The target was a GST N-terminal domain-containing protein from Pseudomonadota: MATELGHKLTLEPIAASPVAPEPHPDLLAVNPLGKVPALQLPSGRVLYGSQVICRYLGQGTPFYPDGDAHWDAVTREALADGLVDAALLARYENHLRPEALRWSDWAKGQMAKVNRALDAMEATRPDAARFDIGDVATGCALGYLDFRYPEIDWRGQYPHLQAFAGIIFARDSFRDTVPA

The starting binder was an antibody Fv, with a heavy and a light chain: VH: EVQLQESGPSLVKPSQTLSLTCSVTGDSNEYNSGSWIRKFPGNKLEYMGYIRYNGVTYYHPSLKSRISITRDTSKNQYYLQLNSVTTEDTATYYCARNSLKYWGQGTSVTVSS VL: DIVLTQSPATLSVTPGDSVSLSCRASQSVYDYLHWYQQKSHESPRLLIKYANQLLSGIPSRFSGSGSGTDFTLSINSVETEDFGMYFCQQNFGGQWTFGGGTKLEIK

The two are predicted to dock like this:
Amino acid sequence: MATELGHKLTLEPIAASPVAPEPHPDLLAVNPLGKVPALQLPSGRVLYGSQVICRYLGQGTPFYPDGDAHWDAVTREALADGLVDAALLARYENHLRPEALRWSDWAKGQMAKVNRALDAMEATRPDAARFDIGDVATGCALGYLDFRYPEIDWRGQYPHLQAFAGIIFARDSFRDTVPA
Amino acid sequence: EVQLQESGPSLVKPSQTLSLTCSVTGDSNEYNSGSWIRKFPGNKLEYMGYIRYNGVTYYHPSLKSRISITRDTSKNQYYLQLNSVTTEDTATYYCARNSLKYWGQGTSVTVSS
Amino acid sequence: DIVLTQSPATLSVTPGDSVSLSCRASQSVYDYLHWYQQKSHESPRLLIKYANQLLSGIPSRFSGSGSGTDFTLSINSVETEDFGMYFCQQNFGGQWTFGGGTKLEIK
């Protein structure tokens, strides 16, 4: 978001883990949930939560359109965020939870959500020329799958998402932020 | 191990419907699509189409009016129907999964009177 | 329709040679280009997906490069088991097509 809008940010990386017994003290000072991201404004006000931060940076721009387009965009953002949430929960269950405590049917249910979300995204026939907050979130969700779930060949099964991603991933904001 | 096997008639008369079955065995990702491909005499390959786990299909435009791909999840099978065949439909037919990573052995089909 | 043109149609080489096979698309397919090997009496075998991603279990002497309209499959030091047909395939958008193939044969 910030790169697309030309905002300049000072980045302070802070580690956060759902299984760490104590979050970093600096993170707790600005976010009571101990989660990233957090944004501190020049006034000293702190915003936390990715949706809140994106709204602050992008309000009044085409990323957050008016009218029915607004509700379409934020609903697609919610779908994309929900996909990532389900994928994270399945990953935590399969990699962080002690093996003797894992519940395979629950993890399968999370992956079913991921696959239904991909079907719904494909059905919307995403348009890379539009590029609102829903499109940004969709691109980020597909990038997350590339990073953590390379075995999911969504490009082979979803031609509209595949075409959309081919254009969106070429943008500087996406290319320069690919996780390693 | 994921295994695929095509079954159906080896000879079909012109103007009839070609019907093939792909049987899938082994532990596989249930969300992978099922595809049909054919190879003509002369070693030319044609992608025919696929069906996703939820029944959504994609067909090659040249076949769209004649092709139907369906699925029976309870039998772990998917099916090809090609209507109004001609001698130009003589080919070896393959089923495949996981974006053409896993292939069946192929079944030879001849269209002749 | 997106047409894939493979060249040469036949390539005769001695084991140990290094070779390159060409696939040209009639319009950009981005990186949605894949390479298959098919030996006599066998089903096609996927070698490389998405232009340059080598599948697990495929020898490292195979590599892929290119994007857009021009793609190359390279075999460094051809071995006797590598002889056979090689196909490119694209799946950009709603059109899936194969190239006409290149036959790699012993000189």
């Amino acid at each position: 978001m910030a790169t697309e809008l030309g905002h300049k940010l000072t980045l302070e990386p802070i580690a956060a883990s759902p299984v760490a017994p104590e979050p970093h003290p600096d993170l707790l000072a600005v976010n009571p949930l101990g989660k990233v991201p957090a944004l501190q404004l020049p006034s000293g006000r702190v915003l936390y939560g990715s949706q809140v931060i994106c709204r602050y940076l992008g309000q009044g721009t085409p990323f957050y359109p008016d009218g029915d387009a607004h509700w379409d965009a934020v609903t697609r953002e919610a779908l994309a965020d929900g996909l990532v949430d389900a994928a994270l929960l399945a990953r935590y269950e399969n990699h962080l939870r002690p093996e003797a405590l894992r519940w395979s049917d629950w993890a399968k249910g999370q992956m079913a959500k991921v696959n239904r979300a991909l079907d719904a995204m494909e059905a919307t026939r995403p348009d890379a020329a539009r590029f609102d907050i829903g499109d940004v979130a969709t691109g980020c969700a597909l990038g997350y799958l590339d990073f953590r779930y390379p075995e999911i060949d969504w490009r082979g099964q979803y031609p509209h998402l595949q075409a959309f991603a081919g254009i969106i991933f070429a943008r500087d904001s996406f290319r320069d932020t690919v996780p390693a | 191990e994921v295994q695929l096997q095509e079954s159906g008639p080896s000879l079909v008369k012109p103007s009839q419907t070609l019907s093939l079955t792909c049987s899938v065995t082994g532990d596989s990702n249930e969300y992978n699509s099922g595809s049909w491909i054919r190879k003509f005499p002369g070693n030319k390959l044609e992608y025919m189409g696929y069906i996703r786990y939820n029944g959504v299909t994609y067909y090659h435009p040249s076949l769209k009016s004649r092709i139907s791909i369906t699925r029976d999840t309870s039998k772990n099978q998917y099916y090809l129907q090609l209507n109004s065949v001609t001698t130009e439909d003589t080919a070896t037919y393959y089923c495949a999964r996981n974006s053409l990573k896993y292939w069946g052995q192929g079944t030879s089909v001849t269209v002749s009177s | 329709d997106i047409v894939l043109t493979q060249s040469p149609a036949t390539l005769s080489v001695t084991p140990g040679d290094s070779v390159s096979l060409s696939c040209r698309a009639s319009q950009s397919v981005y990186d949605y280009l894949h390479w298959y090997q098919q030996k006599s009496h066998e089903s096609p075998r996927l070698l490389i997906k998405y232009a340059n991603q080598l599948l697990s279990g495929i020898p490292s002497r195979f590599s892929g490069s290119g994007s857009g309209t021009d793609f190359t499959l390279s075999i460094n030091s051809v071995e006797t088991e590598d002889f056979g047909m090689y196909f490119c395939q694209q799946n950009f958008g709603g059109q899936w097509t194969f190239g006409g193939g290149t036959k790699l044969e012993i000189k």

The site was mostly helical, spanning target residues M111 to E122 and P150 to I167. The heavy chain met N115, D119 and the region around Q157, while the light chain covered R155 and Q162 through I167. Both reached D153, in a loop.

Nothing here was measured experimentally; all structures and binding effects were computational predictions. Each round changed the best design so far, called the parent. Antibody residues are marked heavy or light and numbered sequentially along each chain, and all others belong to the target.

The first round combined heavy Y53H and light Y32F. Heavy Y53, in CDR-H2, lay against N115 and D119 and hydrogen-bonded to D119. Light Y32, in CDR-L1, rested on R155 and Q162 and bonded to the Q162 backbone. Binding-wise, the variant was predicted to be badly impaired, and it had no reliable pose. Phenylalanine lacks tyrosine's hydroxyl and histidine has a shorter reach, so either could have cost a hydrogen bond.

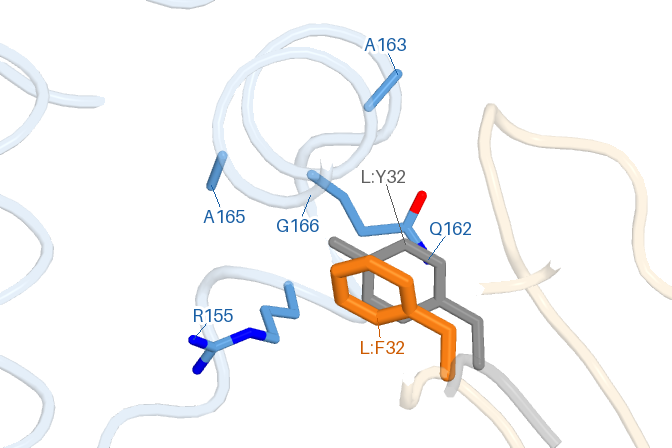
Light Y32F near R155, Q162 and G166, with the old side chain gray, the new one orange and target residues blue. Each close-up shows one of several predicted models, with close polar atoms joined by dashes; the discussion ignores those that don't recur across predictions.

Round two paired heavy N54Y with light F92I. Heavy N54 hydrogen-bonded to D119, and light F92, in CDR-L3, leaned on A163. Basically, the pair pushed predicted binding far downward. The model could not place the variant with confidence. A bulky ring may have fitted poorly where a small amide met D119, though the branched isoleucine could also have been responsible.

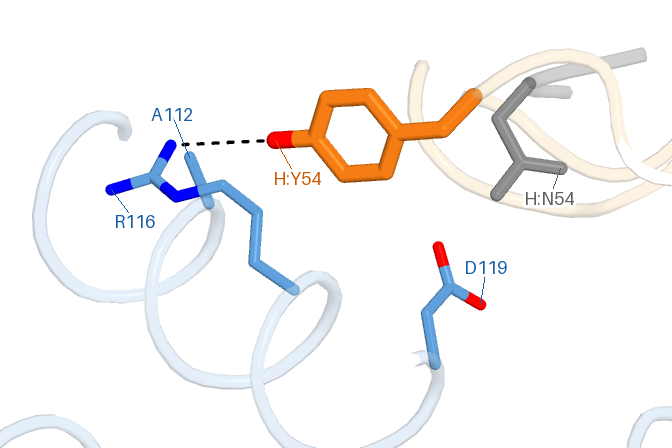
Heavy N54Y beside A112, R116 and D119.

Round three tried heavy R52F and heavy Y53N. Heavy R52 bonded to the Q157 backbone and lay along Q157 and Y158, while heavy Y53 covered N115 and D119. Of the two, parent and variant, the better predicted binder was the parent, by a wide margin. No dependable pose emerged. Phenylalanine cannot donate arginine's hydrogen bonds and asparagine covers less surface than tyrosine, so both changes were plausible causes.

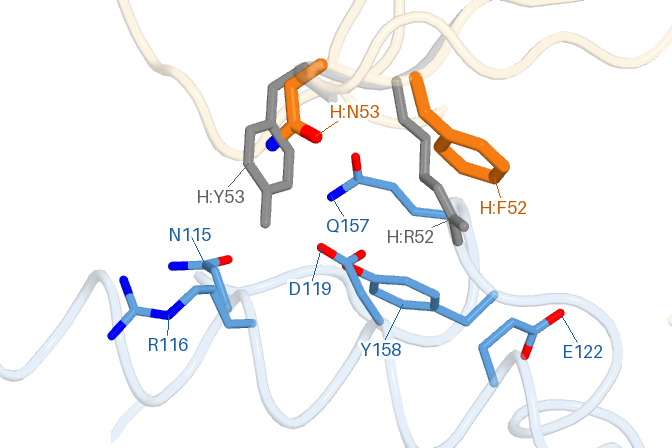
Heavy R52F and Y53N overlaid on the parent's pose, near N115, D119, Q157 and Y158.

Round four made a single replacement, light Y32K, at the tyrosine that rested on R155 and bonded to Q162. In the prediction, binding was severely impaired, and the pose was uncertain. Lysine offered no flat ring and would have put a positive charge beside R155, either of which could explain the loss.

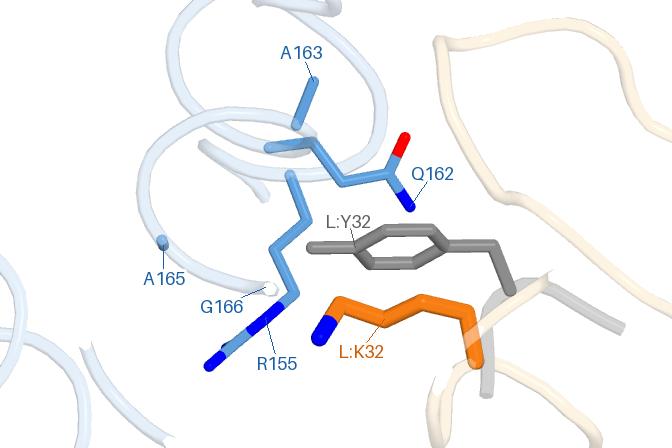
Light Y32K among R155, Q162, A163 and G166.

Round five brought heavy Y31T and heavy Y50M. Heavy Y31, in CDR-H1, touched N115, and heavy Y50, in CDR-H2, sat against Q157 and bonded to its backbone. Together they pushed predicted binding essentially nowhere, so the parent stayed. The threonine only grazed Q157, while the methionine spread over G156, Q157 and P159. Heavy S33 lost its hold on Q157, and light F92 gained contact with I167. The new packing may have offset the missing hydrogen bonds.

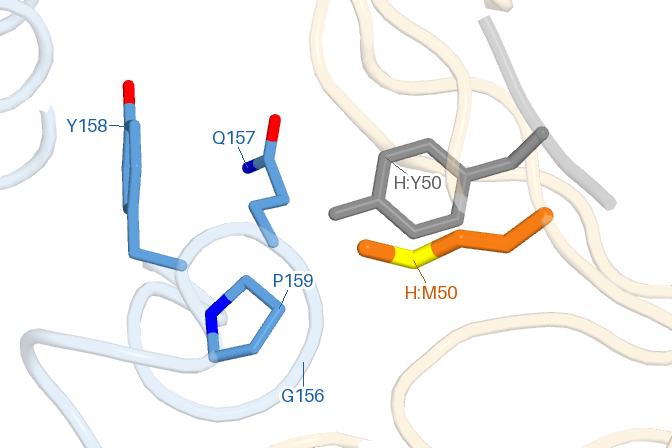
Heavy Y50M beside G156, Q157 and P159.

Round six combined heavy S33D with heavy Y50R. Both old residues pressed against Q157, and heavy S33, in CDR-H1, also bonded to it through its own backbone. Between parent and variant, the prediction strongly favored the parent. The variant found no convincing placement. Charged groups are costly to bury, and these two would probably have been crowded against a neutral stretch of the target.

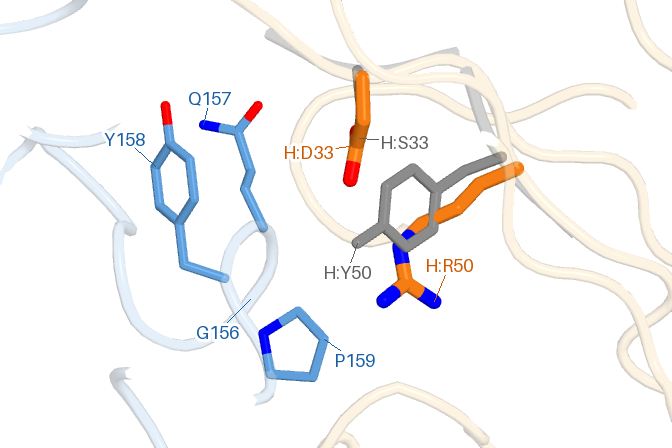
Heavy Y50R and S33D overlaid on the parent's pose, near G156, Q157, Y158 and P159.

Round seven tested heavy R52T alone, replacing the arginine that reached Q157 and Y158. For binding, the variant was computed to be greatly impaired, with no trustworthy pose. Threonine was probably too short to make those contacts, and it gave up a positive charge near acidic D119 and E122. Like the phenylalanine of round three, it could not offer a long hydrogen-bond donor.

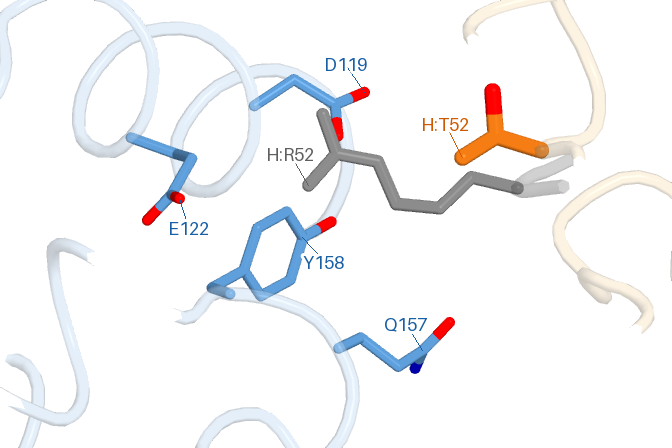
Heavy R52T overlaid on the parent's pose, near D119, E122, Q157 and Y158.

Round eight joined heavy Y31T to light W96M. Heavy Y31 lay on N115, while light W96, in CDR-L3, only brushed G156. The pair drove expected binding sharply downward and left the pose unresolved. Since heavy Y31T had been tolerated in round five, albeit with another partner, suspicion fell on light W96M. The tryptophan's faint target contact did not explain so large an effect, but it may have braced the junction between heavy and light chains.

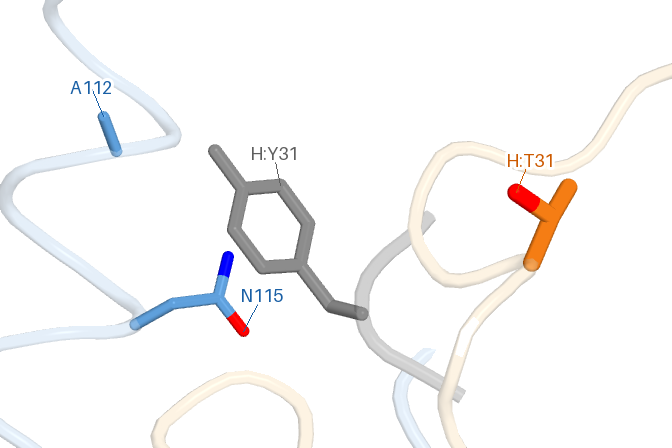
Heavy Y31T overlaid on the parent's pose, near A112 and N115.

Round nine introduced heavy Y58L and light G93P. Heavy Y58, in CDR-H2, hydrogen-bonded to E122 and rested on P159. Light G93, in CDR-L3, bonded to Q162 through its backbone. Of the two designs, the parent was by far the better predicted binder. The variant could not be positioned reliably. Proline has no backbone NH and restricts a loop that glycine leaves flexible, which made it a likely culprit, although leucine also gave up the bond to E122.

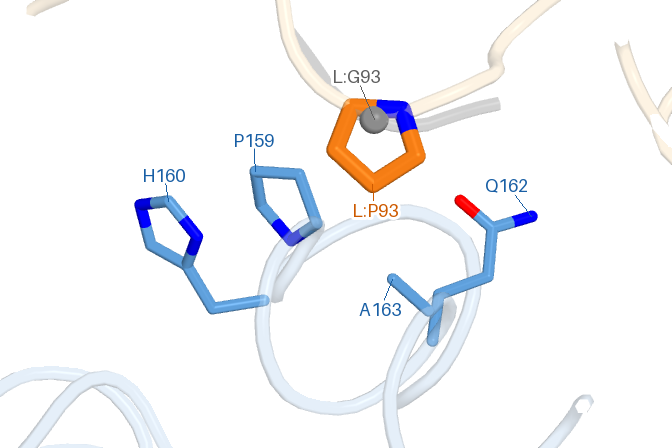
Light G93P near P159, H160, Q162 and A163.

Round ten made the replacement light Y50L in CDR-L2, where the tyrosine hydrogen-bonded to D153 and lay against R155. Binding-wise, the variant was predicted to be improved, and it became the parent. Leucine kept the R155 contact without the bond to D153. Elsewhere, heavy N29 and heavy N32 gained bonds to the backbones of E151 and D153, respectively. The smaller side chain may have let the heavy chain settle closer to that loop.

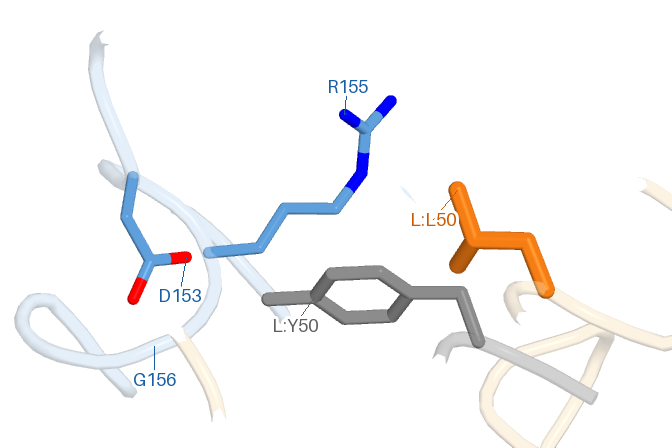
Light Y50L beside D153, R155 and G156.

Round eleven combined light Y30F and light F92L. Light Y30, in CDR-L1, covered G166 and I167, and light F92 sat on A163. These pushed modelled binding upward, and both were carried forward. Each new residue kept its predecessor's contacts, while the recent bonds from heavy N29 and heavy N32 disappeared. This nonpolar patch may have suited a ring without a hydroxyl and a more compact neighbor, but the contacts did not explain the gain or show which change supplied it.

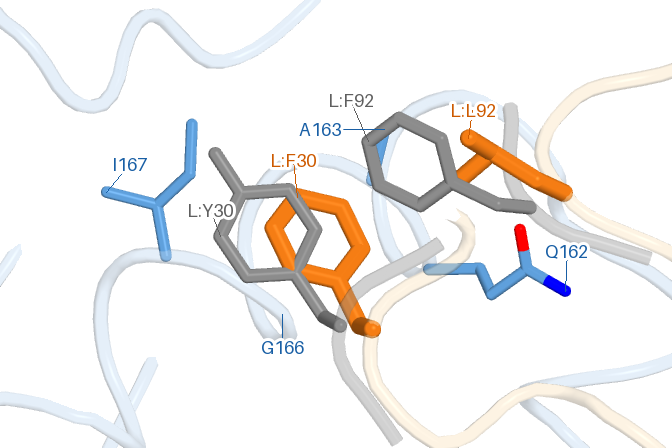
Light Y30F and F92L near Q162, A163, G166 and I167.

Round twelve tried heavy S99L in CDR-H3. The serine bonded to D153 through both its backbone and its side chain. Of parent and variant, the better predicted binder was the parent. Leucine kept the backbone bond but could only lean against D153. Trading a hydroxyl for a greasy group beside a carboxylate probably accounted for the decline.

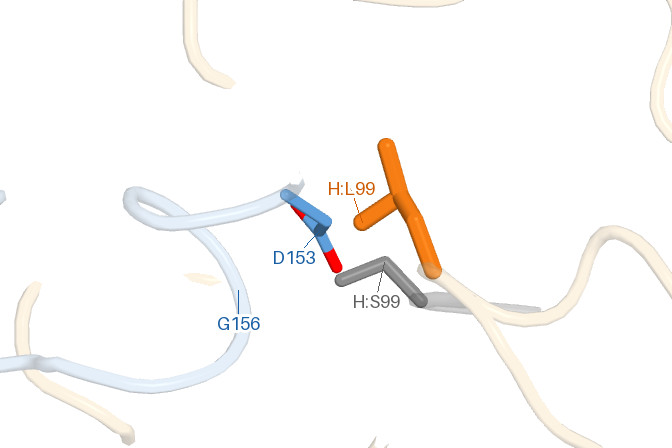
Heavy S99L beside D153 and G156.

Round thirteen paired light Y32L with light L50I. In this parent, light Y32 spanned R155, Q162 and G166 and bonded to the backbones of Q162 and G166, while light L50 touched R155. Binding was predicted to be heavily impaired. Isoleucine still met R155, but the leucine at light 32 retained only its packing against Q162. That pointed to the missing tyrosine as the likelier cause.

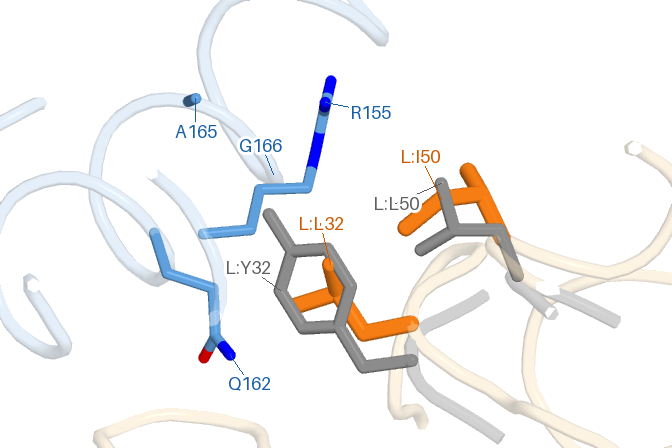
Light Y32L and L50I near R155, Q162, A165 and G166.

Round fourteen made heavy N32Q and light F30L. Heavy N32, in CDR-H1, only skimmed E151 and Q157, and light F30 lay across G166 and I167. Basically, predicted binding went nowhere, and the parent was kept. Glutamine remained just as peripheral, and leucine reached G166 but not I167. A salt bridge from heavy R52 to D119 also dropped out, as did light W96's contact with G156. These contacts seemed dispensable in this combination.

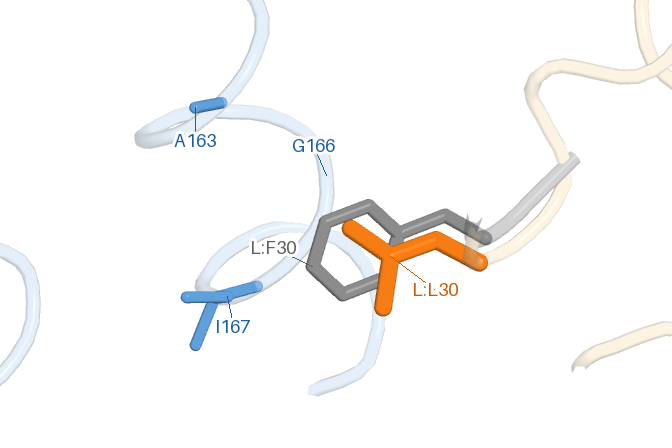
Light F30L near A163, G166 and I167.

Round fifteen combined heavy N32D, at the asparagine skimming E151 and Q157, with light Y32G, at the tyrosine spanning R155, Q162 and G166. Of the two designs, the parent was expected to bind far better. The variant had no credible pose. Glycine removed the entire side chain at a position where other replacements had fared badly, and aspartate near E151 may have added repulsion.

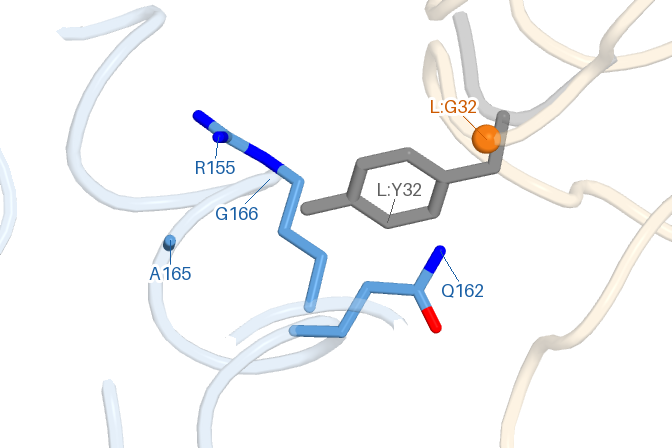
Light Y32G among R155, Q162, A165 and G166.

Round sixteen tested heavy Y58M. In the current parent, this tyrosine no longer held any steady contact with the target. Predicted binding was about unchanged, and the parent stayed. Methionine settled against P159, while the salt bridge from heavy R52 to D119 and light L92's contact with A163 were lost. The gain and losses may have roughly cancelled.

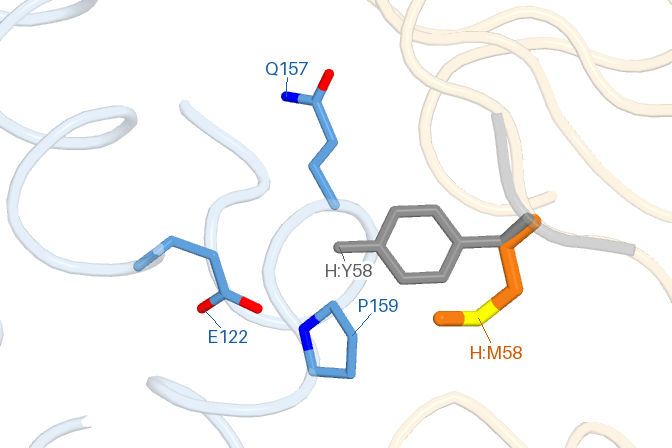
Heavy Y58M near E122, Q157 and P159.

Round seventeen combined heavy Y58L with light L33V, in CDR-L1. Neither old residue touched the target consistently. The pair pushed predicted binding upward, and both were kept. The leucine only grazed P159, the valine stayed clear of the target, and the same salt bridge and A163 contact vanished as in round sixteen. The contacts did not explain the improvement, though light V33 might have subtly repositioned neighboring light Y32. The result also strengthened the suspicion against light G93P in round nine.

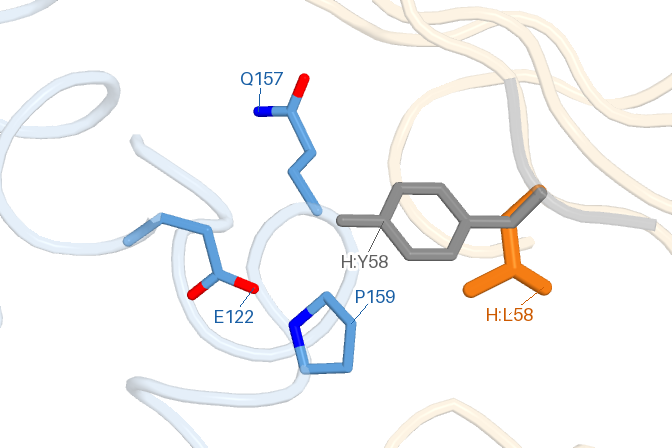
Heavy Y58L near E122, Q157 and P159.

That variant was the best design overall, carrying heavy Y58L and light Y30F, L33V, Y50L and F92L. It had a confidently modelled interface and was predicted to bind far better than the start: VH: EVQLQESGPSLVKPSQTLSLTCSVTGDSNEYNSGSWIRKFPGNKLEYMGYIRYNGVTLYHPSLKSRISITRDTSKNQYYLQLNSVTTEDTATYYCARNSLKYWGQGTSVTVSS VL: DIVLTQSPATLSVTPGDSVSLSCRASQSVFDYVHWYQQKSHESPRLLIKLANQLLSGIPSRFSGSGSGTDFTLSINSVETEDFGMYFCQQNLGGQWTFGGGTKLEIK

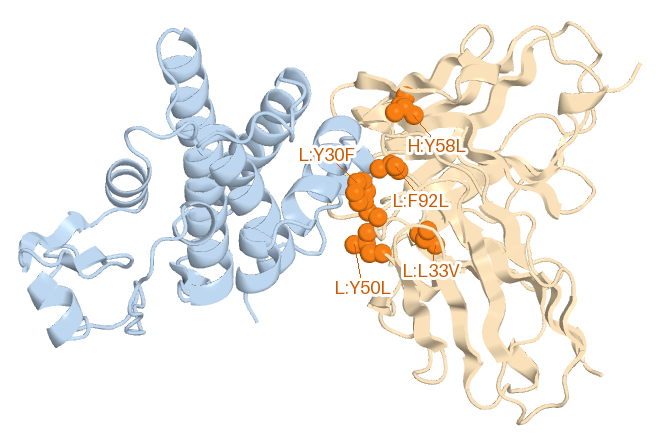
The final complex, with the target pale blue, the binder pale orange and side chains differing from the start as orange spheres.

For this target, the predictions favored a polar core with modest nonpolar residues around it. The clearest preferences were tyrosine at light 32, lying across R155, Q162 and G166 and bonding to the target backbone, arginine at heavy 52, reaching Q157 and Y158, and a small hydroxyl at heavy 99 for D153. Evidence from paired replacements also supported keeping heavy Y53 and N54 as hydrogen-bond partners for D119, light G93 beside Q162, and light W96 by G156.

Around that core, the predictions favored leucine over tyrosine at light 50, against R155. They also favored light F30 over G166 and I167 together with light L92, and heavy L58 together with light V33. The changes to avoid were shortening heavy R52, losing the ring or hydroxyl of light Y32, and placing a greasy side chain against D153 at heavy 99, and probably also crowding charges around Q157 or putting proline at light 93.